The target was the GGDEF domain of the cyclic di-GMP phosphodiesterase PA2567 from Pseudomonas aeruginosa.

Target sequence: GALTVIAADLLPLALLNTIIRTLGYPFSNDLMLEARDRIRAELPDFTLYKISPTRFGLLLPRQQQEETESVCLRLLRAFESPVVCRGIPIKANVGLGVLPLADDTLDGDQDWLRLVVSAADDARDRGVGWARYNPP

Starting antibody Fv, with VH and VL each numbered sequentially: VH: EVQLVQSGAEVKKPGESLKISCKGSGYTRTYYWIAWVRQMPGKGLEWMGMISPRSSGTRYSPSFQGQVTISADKSITTAYLQWSSLKASDTAMYYCAREDWKRSVYFAYWGQGTLVTVSS VL: DIVMTQTPLSSPVTLGQPASISCRSSQSLLSRYGFNTLSWLQQRPGQPPRLLIYKISKRASGVPDRFSGSGAGTDFTLKISRVEAEDVGVYYCMQSMPMSITFGGGTKVEIK

Co-folded model of the target and the binder:
């Protein structure tokens, strides 16, 4: 493959919504920025993208694809400790999905997003931390 | 084989600046952290901070934040530890150490050390 | 900030006898995903430290099988089954949880 997508799902959406109701939208935004900064501190050599309110993505081109497992493990390690936001510790519940693509471009139909998010949800549900998308 | 070669011993006076180096070789990967560790005479090991040379992403121990500068050469595998104004209490052995990225083990490989002596 | 406490401070042993070094962390180092962040280093006299054990119990390359590591949570142990002359030195435990790296104070192993 020419590109590998790693999706990091940090919180179930329901928990994010509860945080917004109880602590406000500015707190939830700061929480995601704190999570982003922790990922950047742990993986400064990799490009990080925000792909949804609770998810970040990393794109590993061909020269970085052998690093996929190491990147996943470091993402999981980064969130073993709570994210401290405005002095409040928030425990992330991380799931990582991995999707190799044959093409080095992402298209706008977002099928790749559905697949990689499905793998991330599966990894969280099974408690294994990360999982490669496994087609049926 | 991974090797870390540090610059030679230094004898300095208080107030002087100093920059010491750690040059890595013997590896094909570009993803790793290089850390600096202080060992004062007769004492244990203290982590000072670390840098990813590829991106210059840097982390400092709270005890050393603002006390030293850690940097790297953009085009090679050399990391640096720098003081703008040395104190006698900076007299110590300074080691660099390198991560084994695959095993996720910090401090897997060590340099030979650089002795820094700061005295009037 | 995770504090690592080693005991004993000094461990004089008779050649060929076992040595045991304890390391305790101020917080659990337990990992859901198998990230064991506890390592042991050996520093022989006049030499830089070298990696001895990583991930609690895995021996680094070239480390003899007389060295073993064990533990979980907050309590960790390095054992040398039969101390040899070359094992003289100071042993440090080290934790590397995210955002923090700290060492134990060291345990000196010497031949009496």

All the structures and binding outcomes here were computed, and none was measured.

For the first variant, VH Y31S in CDR-H1, the model expected binding to hold about steady. The tyrosine had rested against the target's D45, F46, Q64 and E67 and hydrogen-bonded to Q64. Serine instead touched target P44 and hydrogen-bonded to D45 and R74, while VH R29 gained a salt bridge to target D45. These new polar contacts may have offset the missing ring. The starting design stayed in place.

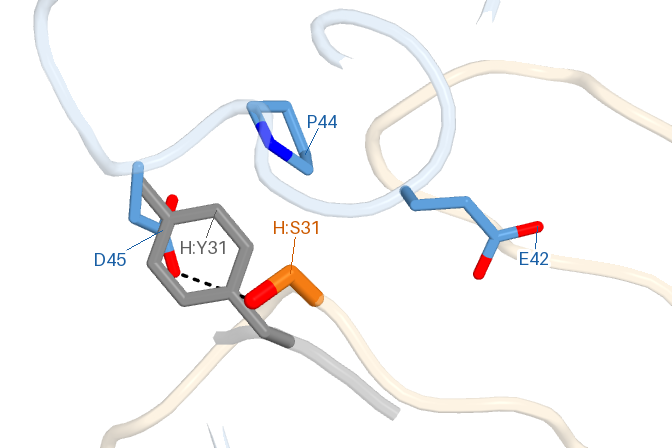
VH Y31S near target E42, P44 and D45, with the old binder laid onto the new pose, the old side chain gray, the new one orange and target residues blue. These views use one predicted model apiece and draw its polar contacts as dashes; a bond that most other predictions lack is treated as absent in the text.

When VH W101Y and S104G in CDR-H3 were modeled together with VL P98F in CDR-L3, the complex was destabilized. The tryptophan had lain against target F46, S70 and R74, whereas the tyrosine sat by E66 and E67. Glycine gave up the serine's faint contact with target R74 and R77, and VL position 98 traded target R77 and A78 for E80. No single mutation could be blamed, and none was kept.

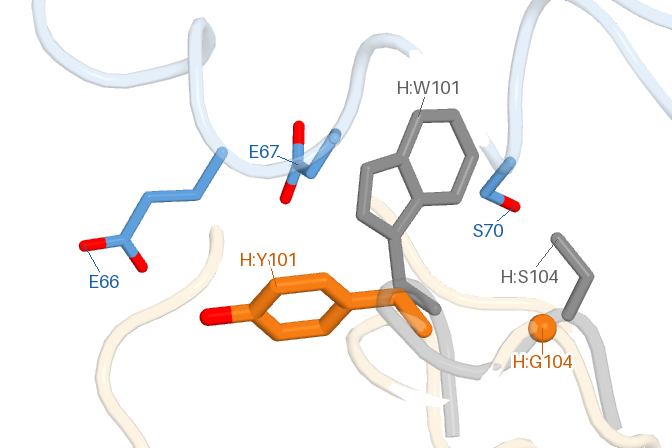
VH W101Y and S104G near target E66, E67 and S70, with the old binder laid onto the new pose.

Think of the next variant, VL R32I in CDR-L1, as a predicted downgrade to binding. Like the arginine, isoleucine hydrogen-bonded to target E80 through its backbone, and it added packing against E80, S81 and P82. However, it removed a positive charge near an acidic residue, and VH Y106 lost its hydrogen bond to target R77. Those costs may have outweighed the extra packing.

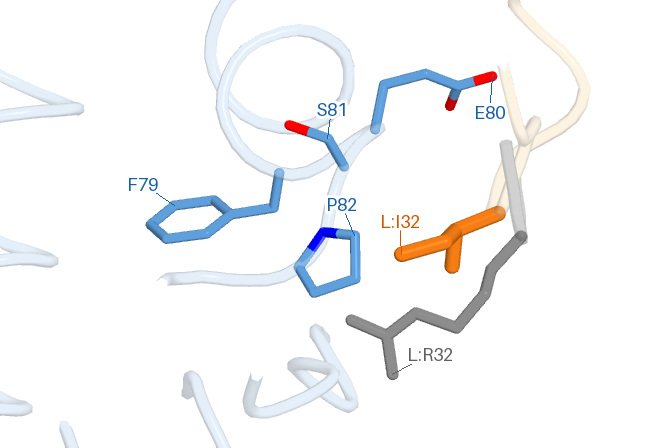
VL R32I near target F79, E80, S81 and P82, with the old binder laid onto the new pose.

VL S31R, one position earlier in the loop, was flagged for a predicted loss of affinity. The serine's hydrogen bond to target E80 became a salt bridge with added packing, which looked attractive on paper. The contacts did not clearly explain the loss, though fixing a long, flexible side chain in place can cost more than an exposed salt bridge returns.

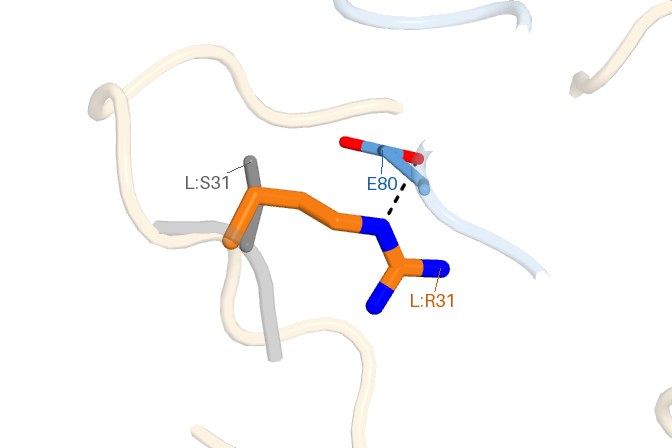
VL S31R beside target E80.

Put simply, VH R29F in CDR-H1 was predicted to make the binder stick less tightly. Arginine had formed salt bridges with E66 and E67 on a target helix, while phenylalanine found no lasting partner. The pose shifted, and VH Y31 lost contacts with target D45, F46 and Q64. An uncharged ring was probably a poor match for this acidic patch.

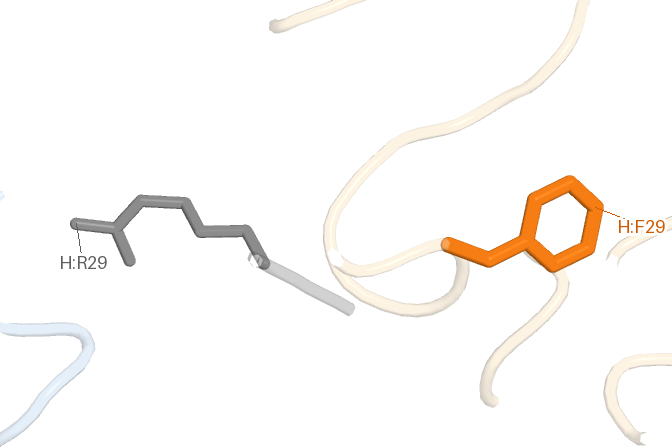
VH R29F, with the old binder laid onto the new pose and no target residue close enough to draw.

Grafting VH Y31R onto the still unchanged starting design slightly improved its predicted grip. Arginine preserved the tyrosine's packing against target D45 and F46 and added salt bridges to D45 and E67, although VH R29 lost its own bridge to E67. Since serine had also been tolerated here, the ring seemed dispensable and a positive charge a modest bonus. This variant became the best design so far.

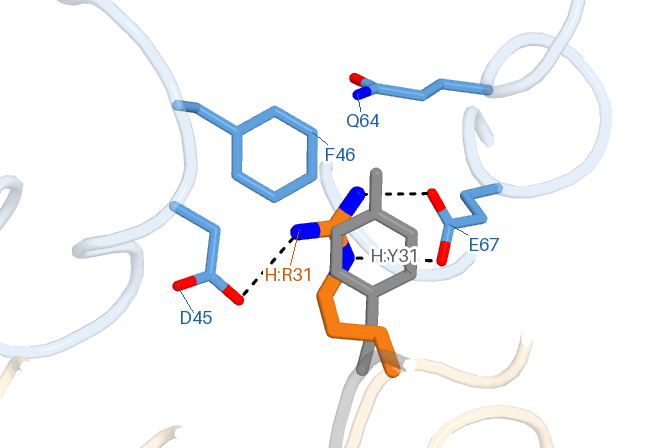
VH Y31R among target D45, F46, Q64 and E67.

For VH E99D in CDR-H3, the model expected binding to rise slightly. Both acids formed a salt bridge with target R74, but aspartate is one methylene shorter. That may have let the surrounding loops settle more favorably, since new hydrogen bonds joined VH K102 to target S70, VH Y106 to target E42 and VL S96 to target R77. The mutation was carried forward.

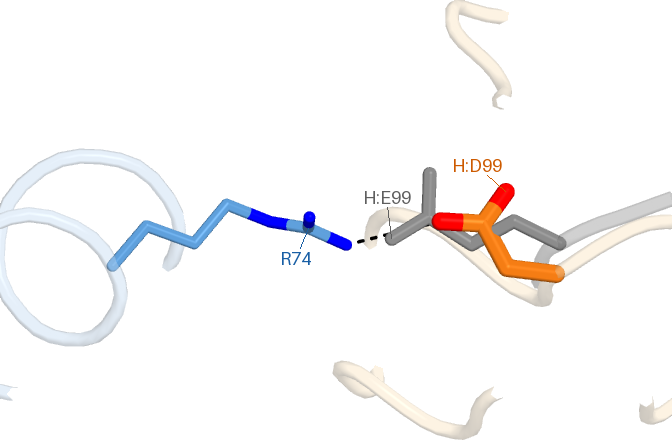
VH E99D beside target R74.

When VH W101Y was modeled with VL P98F and M99R, the complex was stabilized. The tryptophan had contacted target L43, F46 and R74. Tyrosine stayed against R74, reached E67 and made a backbone hydrogen bond to S70, while nearby VH S104 gained contacts with target S70 and R77. In CDR-L3, position 98 again moved from target R77 and A78 to E80. VL R99 leaned against target R38, which the methionine had only grazed, despite their like charges.

All three mutations joined the best design so far. Two had appeared in an earlier losing variant, but both the third mutation and the background differed, so the gain could not be assigned to any one change.

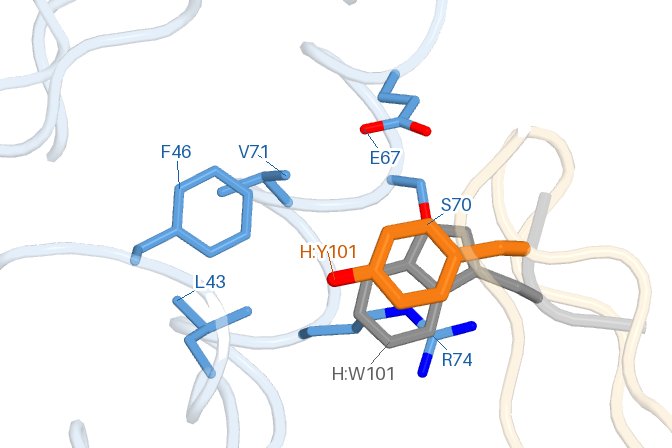
VH W101Y among target L43, F46, E67, S70, V71 and R74.

The reversal VH D99E amounted to a predicted downgrade. The salt bridge to target R74 survived, but neighboring CDR-H3 contacts rearranged, and VH K102 stopped packing against target E66. Aspartate had now been preferred in two backgrounds, suggesting that the acid's length mattered, and it stayed.

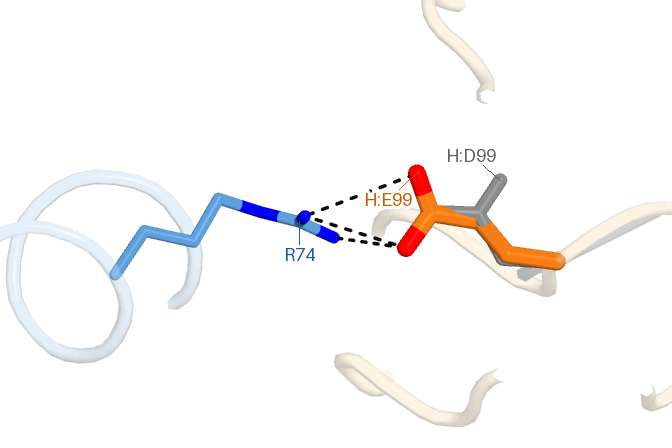
VH D99E beside target R74.

VL Y33L in CDR-L1 was flagged for a large predicted loss of affinity. Tyrosine had nestled against target L76 and G129 and hydrogen-bonded to the backbone of V94. With leucine, the model could not place the binder reliably, leaving no new contacts to interpret. The site probably needed the ring's reach, its hydroxyl or both.

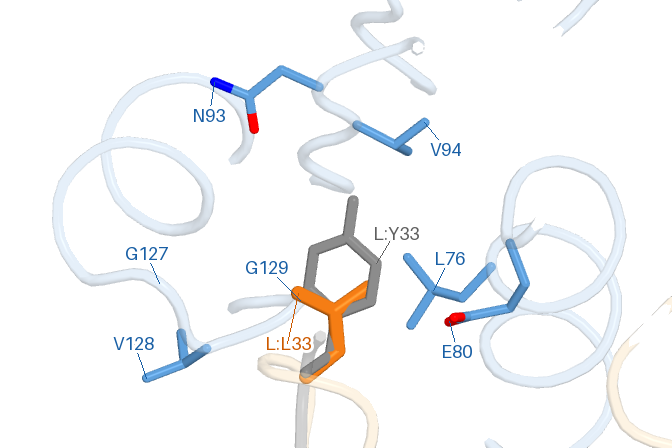
VL Y33L with target L76, E80, N93, V94, G127, V128 and G129.

In plain terms, combining VH R31S, W33Y and Y106P was predicted to make the binder stick far less tightly. Serine hydrogen-bonded to target D45 and Q64 but could not replace the arginine's salt bridges to D45 and E67. VH Y33 kept the tryptophan's contact with target P44 and added a hydrogen bond to the E42 backbone. Proline in CDR-H3 gave up the tyrosine's hydrogen bonds to target R74 and R77, and VH S55 also let go of target D45. The lost polar contacts plausibly drove the decline, though each mutation's share was unknown.

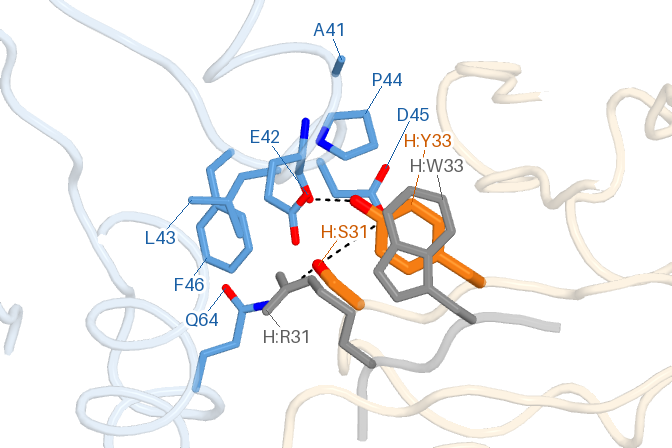
VH R31S and W33Y near target A41, E42, L43, P44, D45, F46 and Q64.

Grafting VH G57V in CDR-H2 onto the best design so far loosened its predicted grip. Valine pressed against target P44, which glycine had only brushed, but VH R31 lost its salt bridge to target D45 and its hydrogen bonds to Q64 and E67. The added bulk may have disturbed a more valuable network nearby.

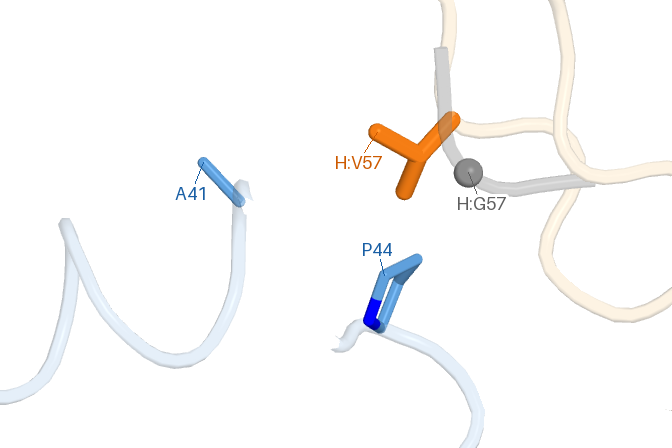
VH G57V near target A41 and P44.

For VH R59K with VL F35M and M97S, the model expected binding to fall sharply. Lysine in CDR-H2 retained the salt bridge to target E42 but sat near the positive R77. Methionine in CDR-L1 touched target L73, L76 and R77, as phenylalanine had, though with a more flexible side chain. Serine in CDR-L3 lost the packing against target E80, and VH R31 lost its bridge to target D45. Several small costs may have added up.

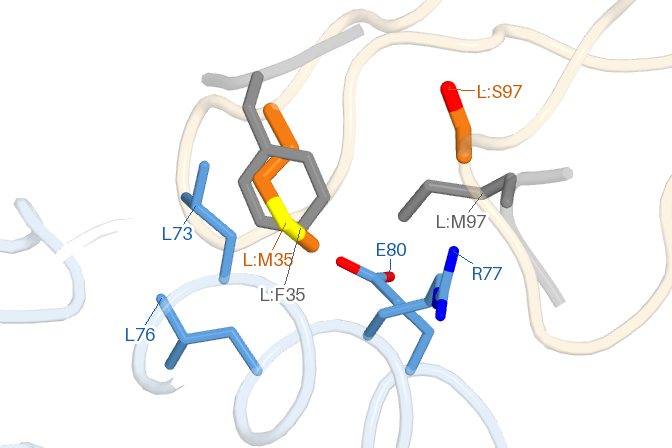
VL F35M and M97S near target L73, L76, R77 and E80.

When VL M97Y was modeled alone, the complex was destabilized. Methionine had fitted against target E80, whereas tyrosine only skimmed R77 and E80. Hydrogen bonds from VL S31 to target E80 and from VH S104 to target R77 also disappeared. A rigid ring perhaps could not follow the surface as methionine had.

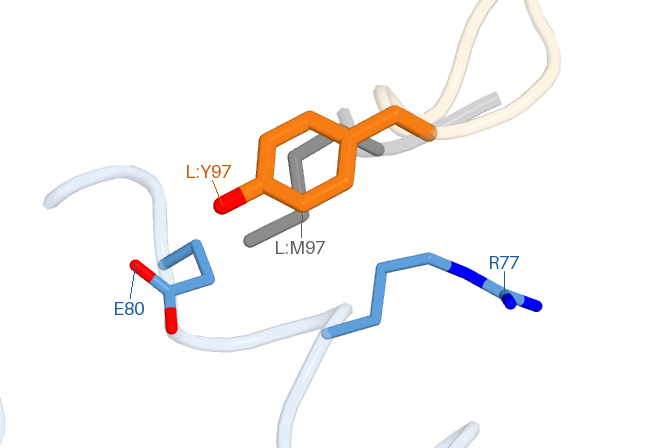
VL M97Y near target R77 and E80.

Think of VL R32Y, F35W and S96Q together as a large predicted downgrade. In the best design so far, VL R32 formed a salt bridge with target E80 and hydrogen-bonded to the backbones of F79 and A92. Tyrosine lost those links, keeping a backbone hydrogen bond to target E80 and contact with K91. Tryptophan touched only target L73, where phenylalanine had also covered L76 and R77, while glutamine preserved the serine's backbone hydrogen bond to R77. The two CDR-L1 mutations looked the likelier causes, but neither was tested alone.

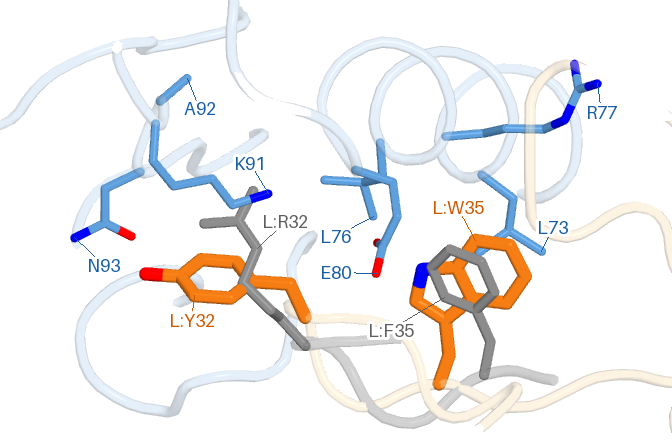
VL R32Y and F35W near target L73, L76, R77, E80, K91, A92 and N93.

The best design overall carried VH Y31R, E99D and W101Y with VL P98F and M99R. It was predicted to bind far better than the starting design, and its interface was modeled with confidence.

Final sequence: VH: EVQLVQSGAEVKKPGESLKISCKGSGYTRTRYWIAWVRQMPGKGLEWMGMISPRSSGTRYSPSFQGQVTISADKSITTAYLQWSSLKASDTAMYYCARDDYKRSVYFAYWGQGTLVTVSS VL: DIVMTQTPLSSPVTLGQPASISCRSSQSLLSRYGFNTLSWLQQRPGQPPRLLIYKISKRASGVPDRFSGSGAGTDFTLKISRVEAEDVGVYYCMQSMFRSITFGGGTKVEIK

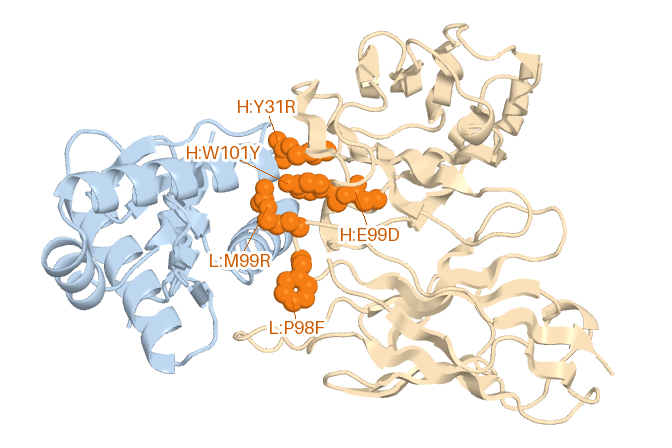
The whole final complex, with the target pale blue, the binder pale orange and side chains that differ from the start as orange spheres.

On the VH side, the predictions favored well-placed charges: arginine at 31 between target D45 and E67, arginine over phenylalanine at 29, and the shorter aspartate at 99 opposite target R74. The preferred design also paired VH R59 with target E42, held target D45 with small polar serines at VH 52 and 55, and set tyrosines at VH 101 and 106 against the target helix bearing R74 and R77. VH Y101 was supported only as part of a package with VL F98 and R99.

On the VL side, the predictions favored tyrosine at 33 to reach the target's V94 backbone, phenylalanine at 35 across target L73, L76 and R77, and serine 31, arginine 32 and methionine 97 around target E80. They argued against leucine at VL 33, extra bulk at VH 57 or VL 31, a ring at VL 97, and trading established salt bridges or hydrogen bonds for a little more packing.